A phenylalanine on a loop of the target, a DUF192 domain-containing protein from a Paracoccaceae bacterium, lay against several aromatic side chains of a designed nanobody. Asparagines and lysines made much of the remaining site polar. Every structure and outcome here was computed, and only experiments could confirm them.

Target sequence: MIWYFVSLLKFALPVFSGLFLYGNILNASDDSFCDPENLEIVTTNKLLLYKVEVADTVYTRQKGLMNRKHLPSNRGMLFIFDRLHYAKMWMKNTSVVLDIIFVNELGIITKIIREAEPFSLKIHSSNRPVKFVLEVPSFGKNSNLINVGNSISHCYIENK

Starting nanobody: QVQLVESGGGSVQAGGSLRLSCAASGVTGRIYFMGWFRQAPGKQREFVAAILVDDGSTYYADSVKGRFTITRDNAKNTMYLQMDSLKPEDTAVYYCNANVDIGGGNSKEYWGQGTQVTVSS

This is the structural model for those sequences.
């Protein structure tokens, strides 16, 4: 396909080559930015936008969303573990009603616990090794669109 | 020293009622919430009910919704659990719990010694 690209550039250069090259340069510079708050869920029909806190240390993972009085529906927490493992999550000291979303190393949702009971000490396990857990408020505007097999896009999740 | 002291446990026949009390003393920080947990013989401790101190919002385990009512008297720093329509499966040791803001983004939880509730069929 390298020769095909060169041939297209030759045909485009007499008429639109400057504009094409300029547009490509601008788009390439935007792809390097990582804002760790930005998370997207790619569903069947819609891209869902969230602003998340990242829990990637022992302390932040243990604290989670404990003692939060309020969590807006477009907010959540992305838990990042050091390696693949069977994740175990609970609602200890947590008053916000959450969906607990287990996510594999490729960013694919593998299990969802919906409406996890506030304050409950019940352990919710991932059933398979995962690298990430996403916690979001239940009953958000688009919560019913999130399903197993959907993907999560985040700059800390991006698979190469 | 923070102390939580439960009282009001006892024995009752199924369908009966009990009222548990939890008196908190020695609290110097802001309480986020107070709650009740229970542990039956051979089982893990489980959540029963909680009340947020700030706005009085209440939370209940599904197994007790509609039968139990949690309240708090701010003036006495005392929490109550009204338990109605008691069932044999409610038999457990009931523990008072408080979660306290100790500053710097940190919290500390406190537990009472527990009070026995026995519901006979």
């Amino acid at each position: 396909m390298i020769w095909y690209f060169v041939s297209l550039l030759k045909f485009a250069l007499p008429v639109f080559s400057g504009l094409f090259l300029y547009g490509n340069i601008l788009n390439a510079s935007d792809d390097s930015f990582c804002d760790p708050e930005n998370l997207e869920i790619v569903t069947t029909n819609k891209l869902l936008l969230y602003k998340v806190e990242v829990a990637d240390t022992v302390y932040t993972r243990q604290k989670g969303l404990m003692n939060r009085k309020h969590l807006p529906s477009n907010r959540g927490m992305l838990f990042i573990f050091d390696r693949l493992h069977y994740a175990k999550m609970w609602m200890k000291n947590t008053s916000v009603v959450l969906d607990i979303i287990f996510v594999n190393e490729l960013g694919i949702i593998t299990k969802i616990i919906r409406e996890a009971e506030p304050f409950s000490l019940k352990i919710h396990s991932s059933n398979r090794p995962v690298k990430f857990v996403l916690e979001v408020p239940s009953f958000g505007k688009n919560s019913n669109l999130i399903n197993v097999g959907n993907s999560i896009s985040h700059c800390y999740i991006e698979n190469k | 020293q923070v102390q939580l002291v439960e009282s009001g446990g006892g024995s009752v026949q199924a369908g009966g009622s009990l009222r548990l009390s939890c008196a908190a003393s020695g609290v110097t920080g802001r309480i986020y919430f107070m709650g009740w947990f229970r542990q039956a013989p051979g089982k893990q401790r489980e959540f029963v009910a909680a009340i947020l101190v700030d706005d009085g919002s209440t939370y209940y385990a599904d197994s007790v919704k509609g039968r139990f009512t949690i309240t708090r008297d701010n003036a006495k720093n005392t929490m109550y659990l009204q338990m109605d329509s008691l069932k044999p499966e409610d038999t457990a040791v009931y523990y008072c719990n408080a979660n306290v803001d100790i500053g710097g983004g940190n919290s500390k939880e406190y537990w009472g010694q527990g009070t026995q509730v026995t519901v006979s069929s």

Numbering ran sequentially along each chain, without an antibody scheme. The phenylalanine, target F119, touched binder F33, F47, A50 and Y59 (the target had a Y59 of its own). Each trial made swaps in the baseline, the best binder so far.

Trial 1 swapped F to Y at position 33, L to D at 52 and G to D at 105, which was likely very detrimental to binding. In the baseline, F33 rested on target N93 and F119, L52 touched target S95, and the G105 backbone hydrogen-bonded to target Y59 and K63. The variant had no reliable pose, so the cause stayed open.

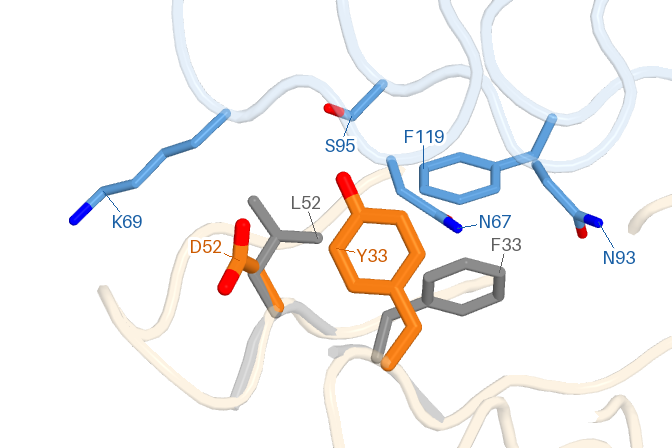
Swaps F to Y at 33 and L to D at 52 overlaid on the baseline pose, with old side chains gray, new ones orange, and target residues including N93, S95 and F119 blue. The close-ups each come from a single predicted structure, whose polar contacts are dashed; only those that persist from model to model count as bonds in the text.

With F to Y at position 33, G to D at 105 and N to Y at 106, trial 2 was predicted to fall far short of the baseline. Binder N106, like G105, had hydrogen-bonded to target Y59. Larger side chains may have disturbed this stretch of CDR3, but no dependable complex emerged to show it.

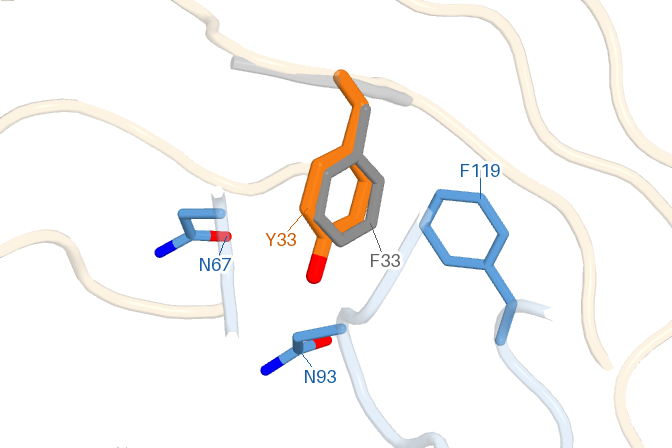
F to Y at 33, overlaid near target N67, N93 and F119.

When trial 3 modeled Y to N at position 32, F to Y at 33 and E to N at 109, the complex was greatly destabilized. Binder Y32 had leaned on target N67, and E109 had formed a salt bridge with target K92, which neutral asparagine could not reproduce. The new contacts were unresolved.

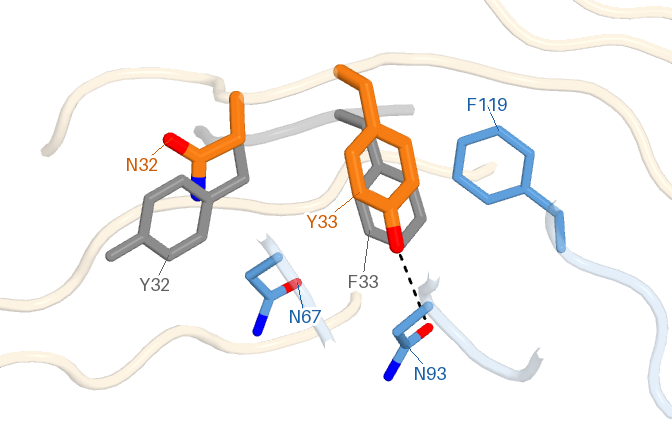
Y to N at 32 and F to Y at 33, beside target N67, N93 and F119.

Following F to L at position 33, L to V at 52 and N to P at 99 in trial 4, predicted binding was reduced. The swaps removed a ring from beside target F119, shortened the side chain touching target S95, and eliminated the amide bonded to target N67. An uncertain pose left these effects inseparable.

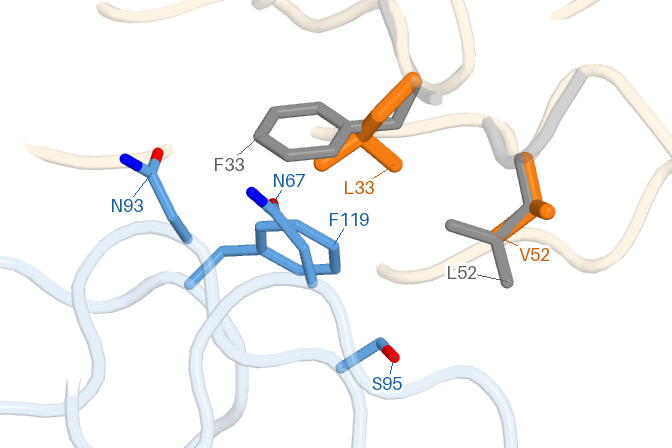
F to L at 33 and L to V at 52, overlaid near target N93, S95 and F119.

Trial 5, E to I at position 109 alone, was likely very harmful to binding. Isoleucine offered no charge to pair with target K92, and the binder lost its clear placement. As a lone swap, it suggested that the salt bridge mattered.

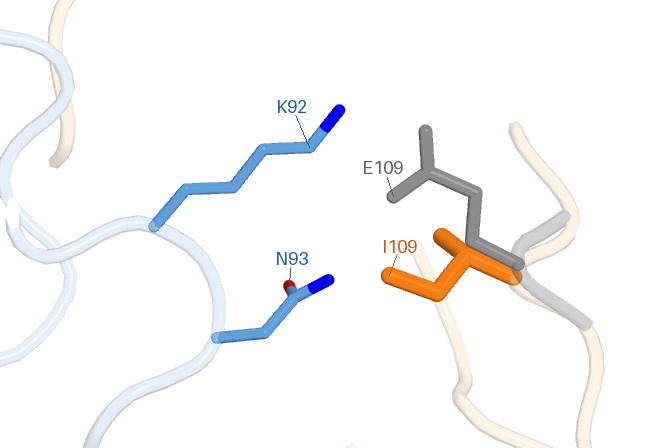
E to I at 109, overlaid near target K92 and N93.

With Y to I at position 59, the trial 6 binder was predicted to underperform the baseline. Isoleucine touched target S95, P118 and F119 just as tyrosine had, so the contacts did not explain the drop. A flat ring may have fitted proline and phenylalanine better than a branched chain.

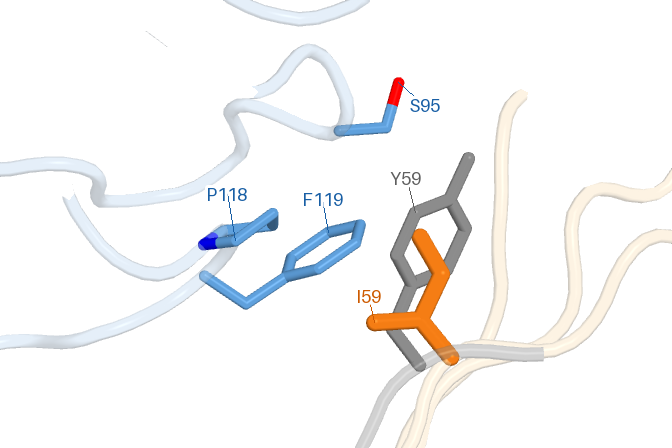
Y to I at 59, against target S95, P118 and F119.

When trial 7 modeled Y to F at position 59, N to Y at 99 and E to D at 109, the complex was stabilized. F59 kept a ring against target S95, P118 and F119. Y99 traded a hydrogen bond to target N67 for packing against N67 and N93, while the shorter D109 kept the bridge to target K92 and added a hydrogen bond to N93. Elsewhere, binder R45 reached target L121, and binder S107 lost its hydrogen bond to target N67. No single swap could be credited, and all three entered the baseline.

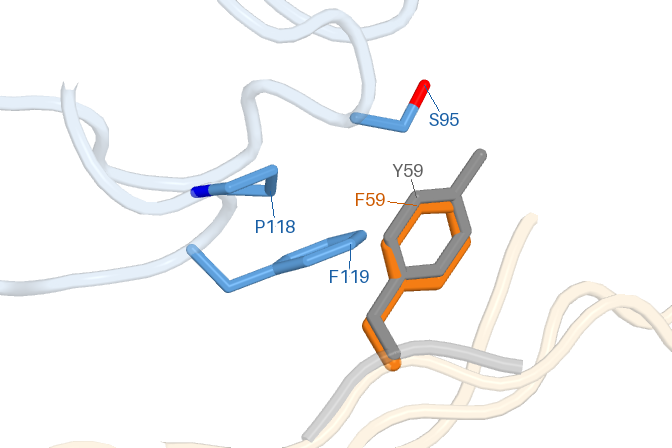
Y to F at 59, against target S95, P118 and F119.

After F to Y at position 33, D to E at 55 and Y to P at 99 in trial 8, predicted binding fell sharply. In the new baseline, D55 formed a salt bridge with target K69. Glutamate kept that charge on a longer arm, whereas proline removed the ring lying on target N67 and N93. No trustworthy pose showed which mattered.

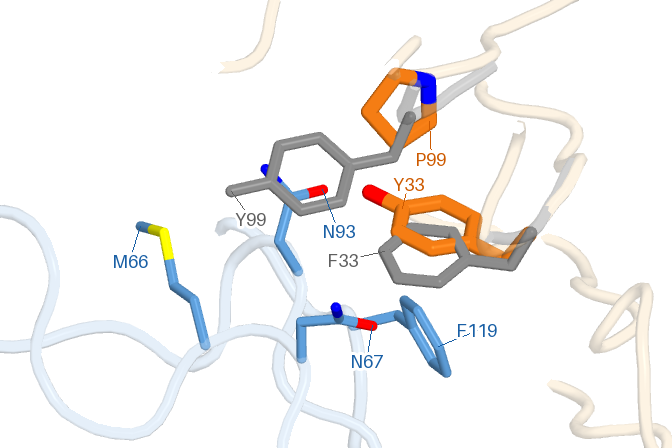
F to Y at 33 and Y to P at 99, overlaid near target N67, N93 and F119.

Trial 9 combined F to Y at position 33, L to D at 52 and D to E at 109, and was likely highly detrimental. Binder L52 had only grazed target S95 and F119, but a charge near that ring could have been costly. Whether E109 still reached target K92 and N93 was unclear.

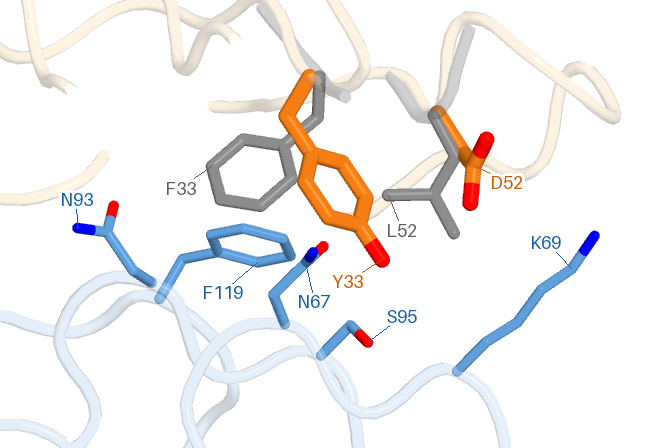
F to Y at 33 and L to D at 52, overlaid near target N93, S95 and F119.

With Y to W at position 32, A to S at 50 and F to V at 59, trial 10 was predicted to trail the baseline badly. Tryptophan enlarged the ring that had met target N67, while the other swaps reduced the nonpolar surface available to target F119. Either might explain why the binder found no settled position.

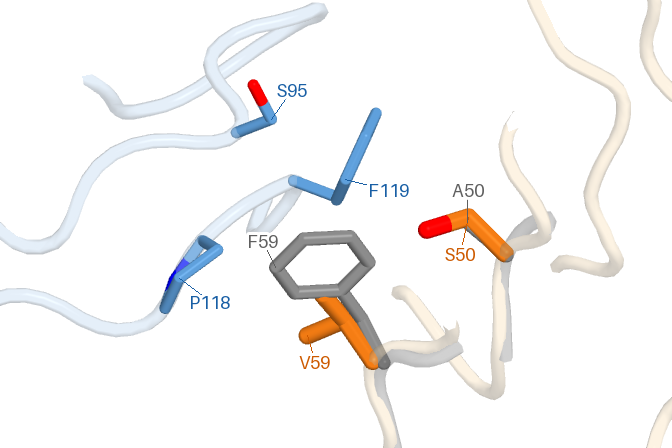
A to S at 50 and F to V at 59, overlaid near target S95, P118 and F119.

When trial 11 modeled F to Y at position 59, G to D at 105 and D to E at 109, the complex was strongly destabilized. Two swaps restored starting residues, casting some suspicion on D105, where glycine had brushed target Y59 and K63. Yet the restored residues might have suited binder Y99 poorly, and the pose was too uncertain to tell.

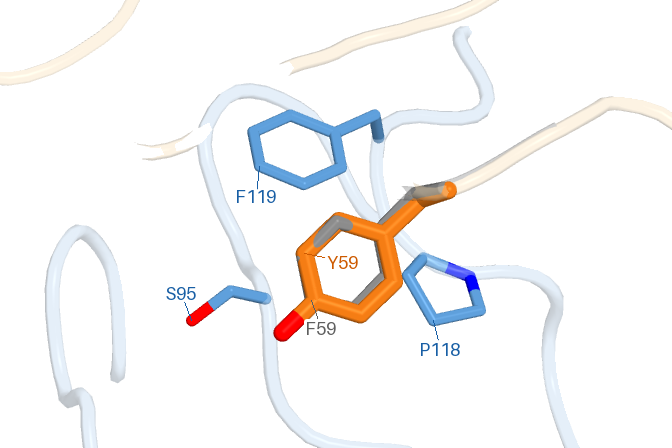
F to Y at 59, overlaid near target S95, P118 and F119.

Following L to Y at position 52, D to Y at 55 and D to Q at 109 in trial 12, computed binding was much reduced. The binder gained bulk near target S95 and lost the acids paired with target K69 and K92, plausibly why no firm pose remained.

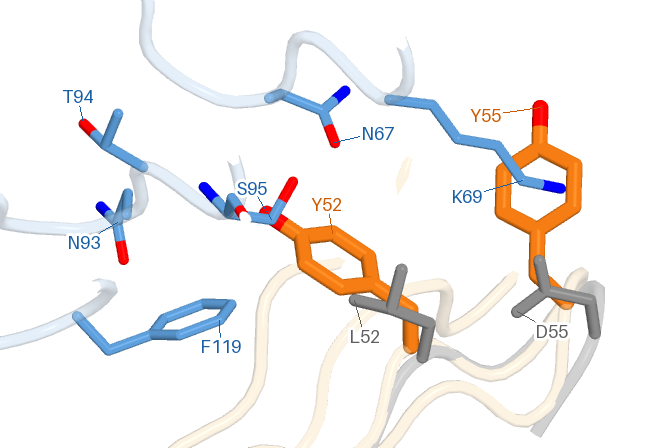
L to Y at 52 and D to Y at 55, overlaid near target K69, S95 and F119.

Trial 13, F to L at position 59 alone, was likely very damaging to binding. The ring had covered target S95, P118 and F119, and with leucine the binder could not be placed reliably. Together with trial 6, this suggested that hydrophobicity without a ring was insufficient here.

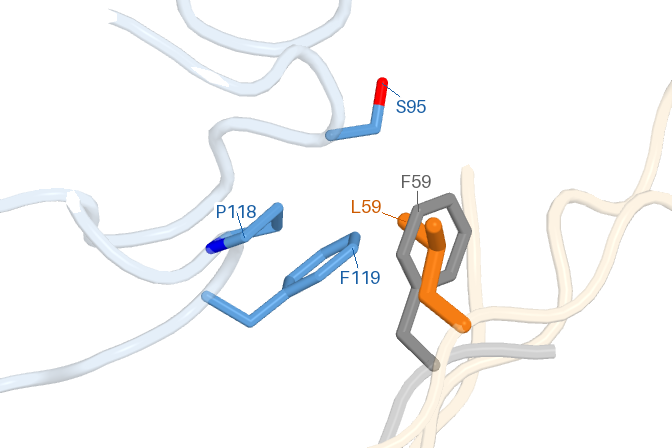
F to L at 59, beside target S95, P118 and F119.

With F to Y at position 33, L to F at 52 and Y to Q at 99, trial 14 was predicted to perform far below the baseline. Glutamine removed the ring packed against target N67 and N93, and the other swaps added bulk near target F119. The resulting contacts could not be established.

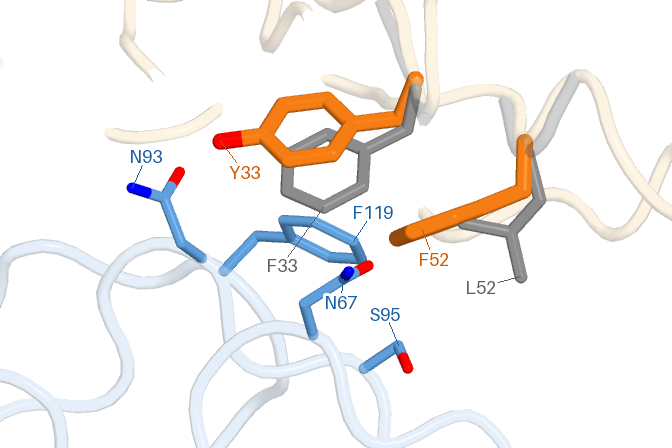
F to Y at 33 and L to F at 52, overlaid near target N93, S95 and F119.

When trial 15 modeled Y to L at position 99 alone, the complex was severely destabilized and its geometry became uncertain. Tyrosine had packed against target N67 and N93, and the original asparagine had hydrogen-bonded to N67. Leucine, with neither a flat face nor a polar group, perhaps suited those amides poorly.

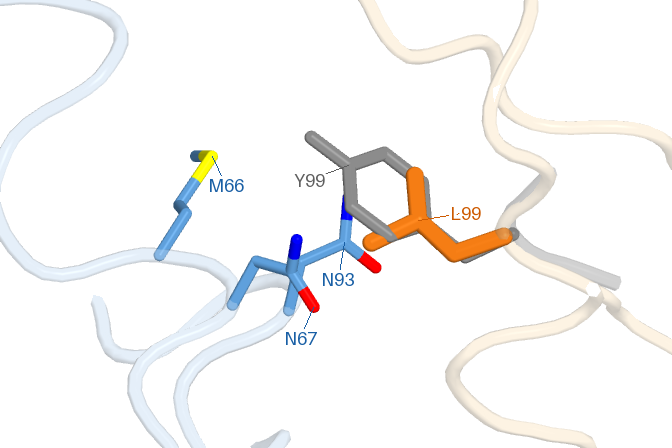
Y to L at 99, beside target M66, N67 and N93.

After D to G at position 55 in trial 16, predicted binding dropped steeply. Aspartate had lain against target K69 and paired with its charge. Glycine made no lasting contact and the binder adopted a different pose, suggesting that the acid had helped anchor CDR2.

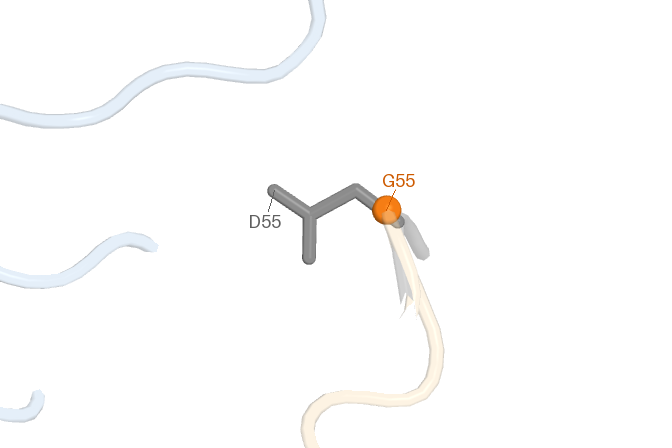
D to G at 55, with the old binder overlaid on the new pose and no target residue near enough to draw.

Trial 17 swapped Y to Q at position 32, G to Y at 105 and D to S at 109, likely to the great detriment of binding. It removed the ring on target N67, added bulk near target Y59 and K63, and took away the charge facing target K92. That last loss echoed trial 5, though no clear pose tied the outcome to it.

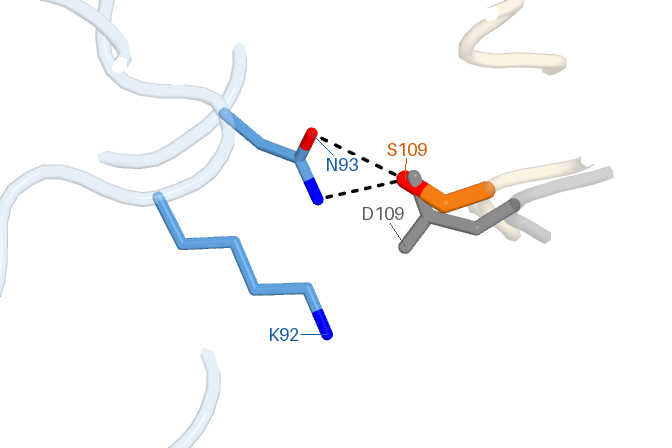
D to S at 109, beside target K92 and N93.

With Y to N at position 32 alone, the trial 18 binder was predicted to outperform the baseline, and the swap was kept. N32 still packed against target N67 and added a hydrogen bond, a plausible benefit of pairing two amides. The same swap had appeared in trial 3, where its companions or the earlier baseline may have masked its value.

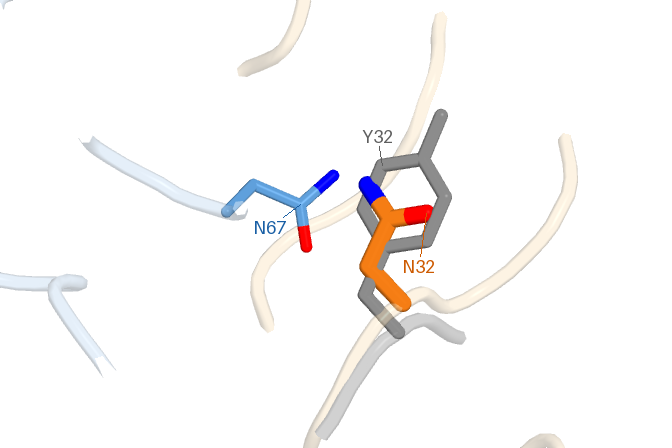
Y to N at 32, beside target N67.

The best design thus carried N32, F59, Y99 and D109. It was predicted to bind far better than the start, with moderate confidence in its modeled interface.

Final nanobody: QVQLVESGGGSVQAGGSLRLSCAASGVTGRINFMGWFRQAPGKQREFVAAILVDDGSTFYADSVKGRFTITRDNAKNTMYLQMDSLKPEDTAVYYCNAYVDIGGGNSKDYWGQGTQVTVSS

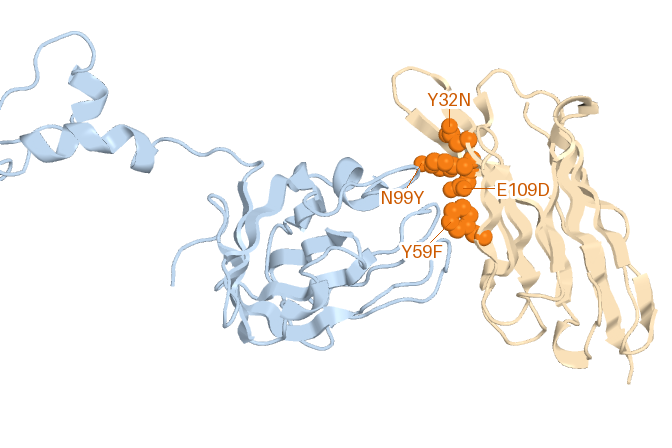
The whole final complex, with the target pale blue, the binder pale orange and the side chains changed from the start as orange spheres.

For this target, the predictions favored an aromatic ring at binder position 59 against target S95, P118 and F119, with binder F33, F47 and A50 completing the cover of F119. They favored an amide at binder 32 for target N67, tyrosine at binder 99 across target N67 and N93, and an acid at binder 109 for target K92. They also favored keeping binder D55, although its neighbor D54 held the bridge to target K69 in the final model.

The predictions argued against aliphatic side chains at binder 59 or 99, and against removing the acids at 55 or 109. Tyrosine at 33 and replacements for L52 or G105 appeared only in poorer designs, but always alongside other swaps, so the case for avoiding them remained weaker.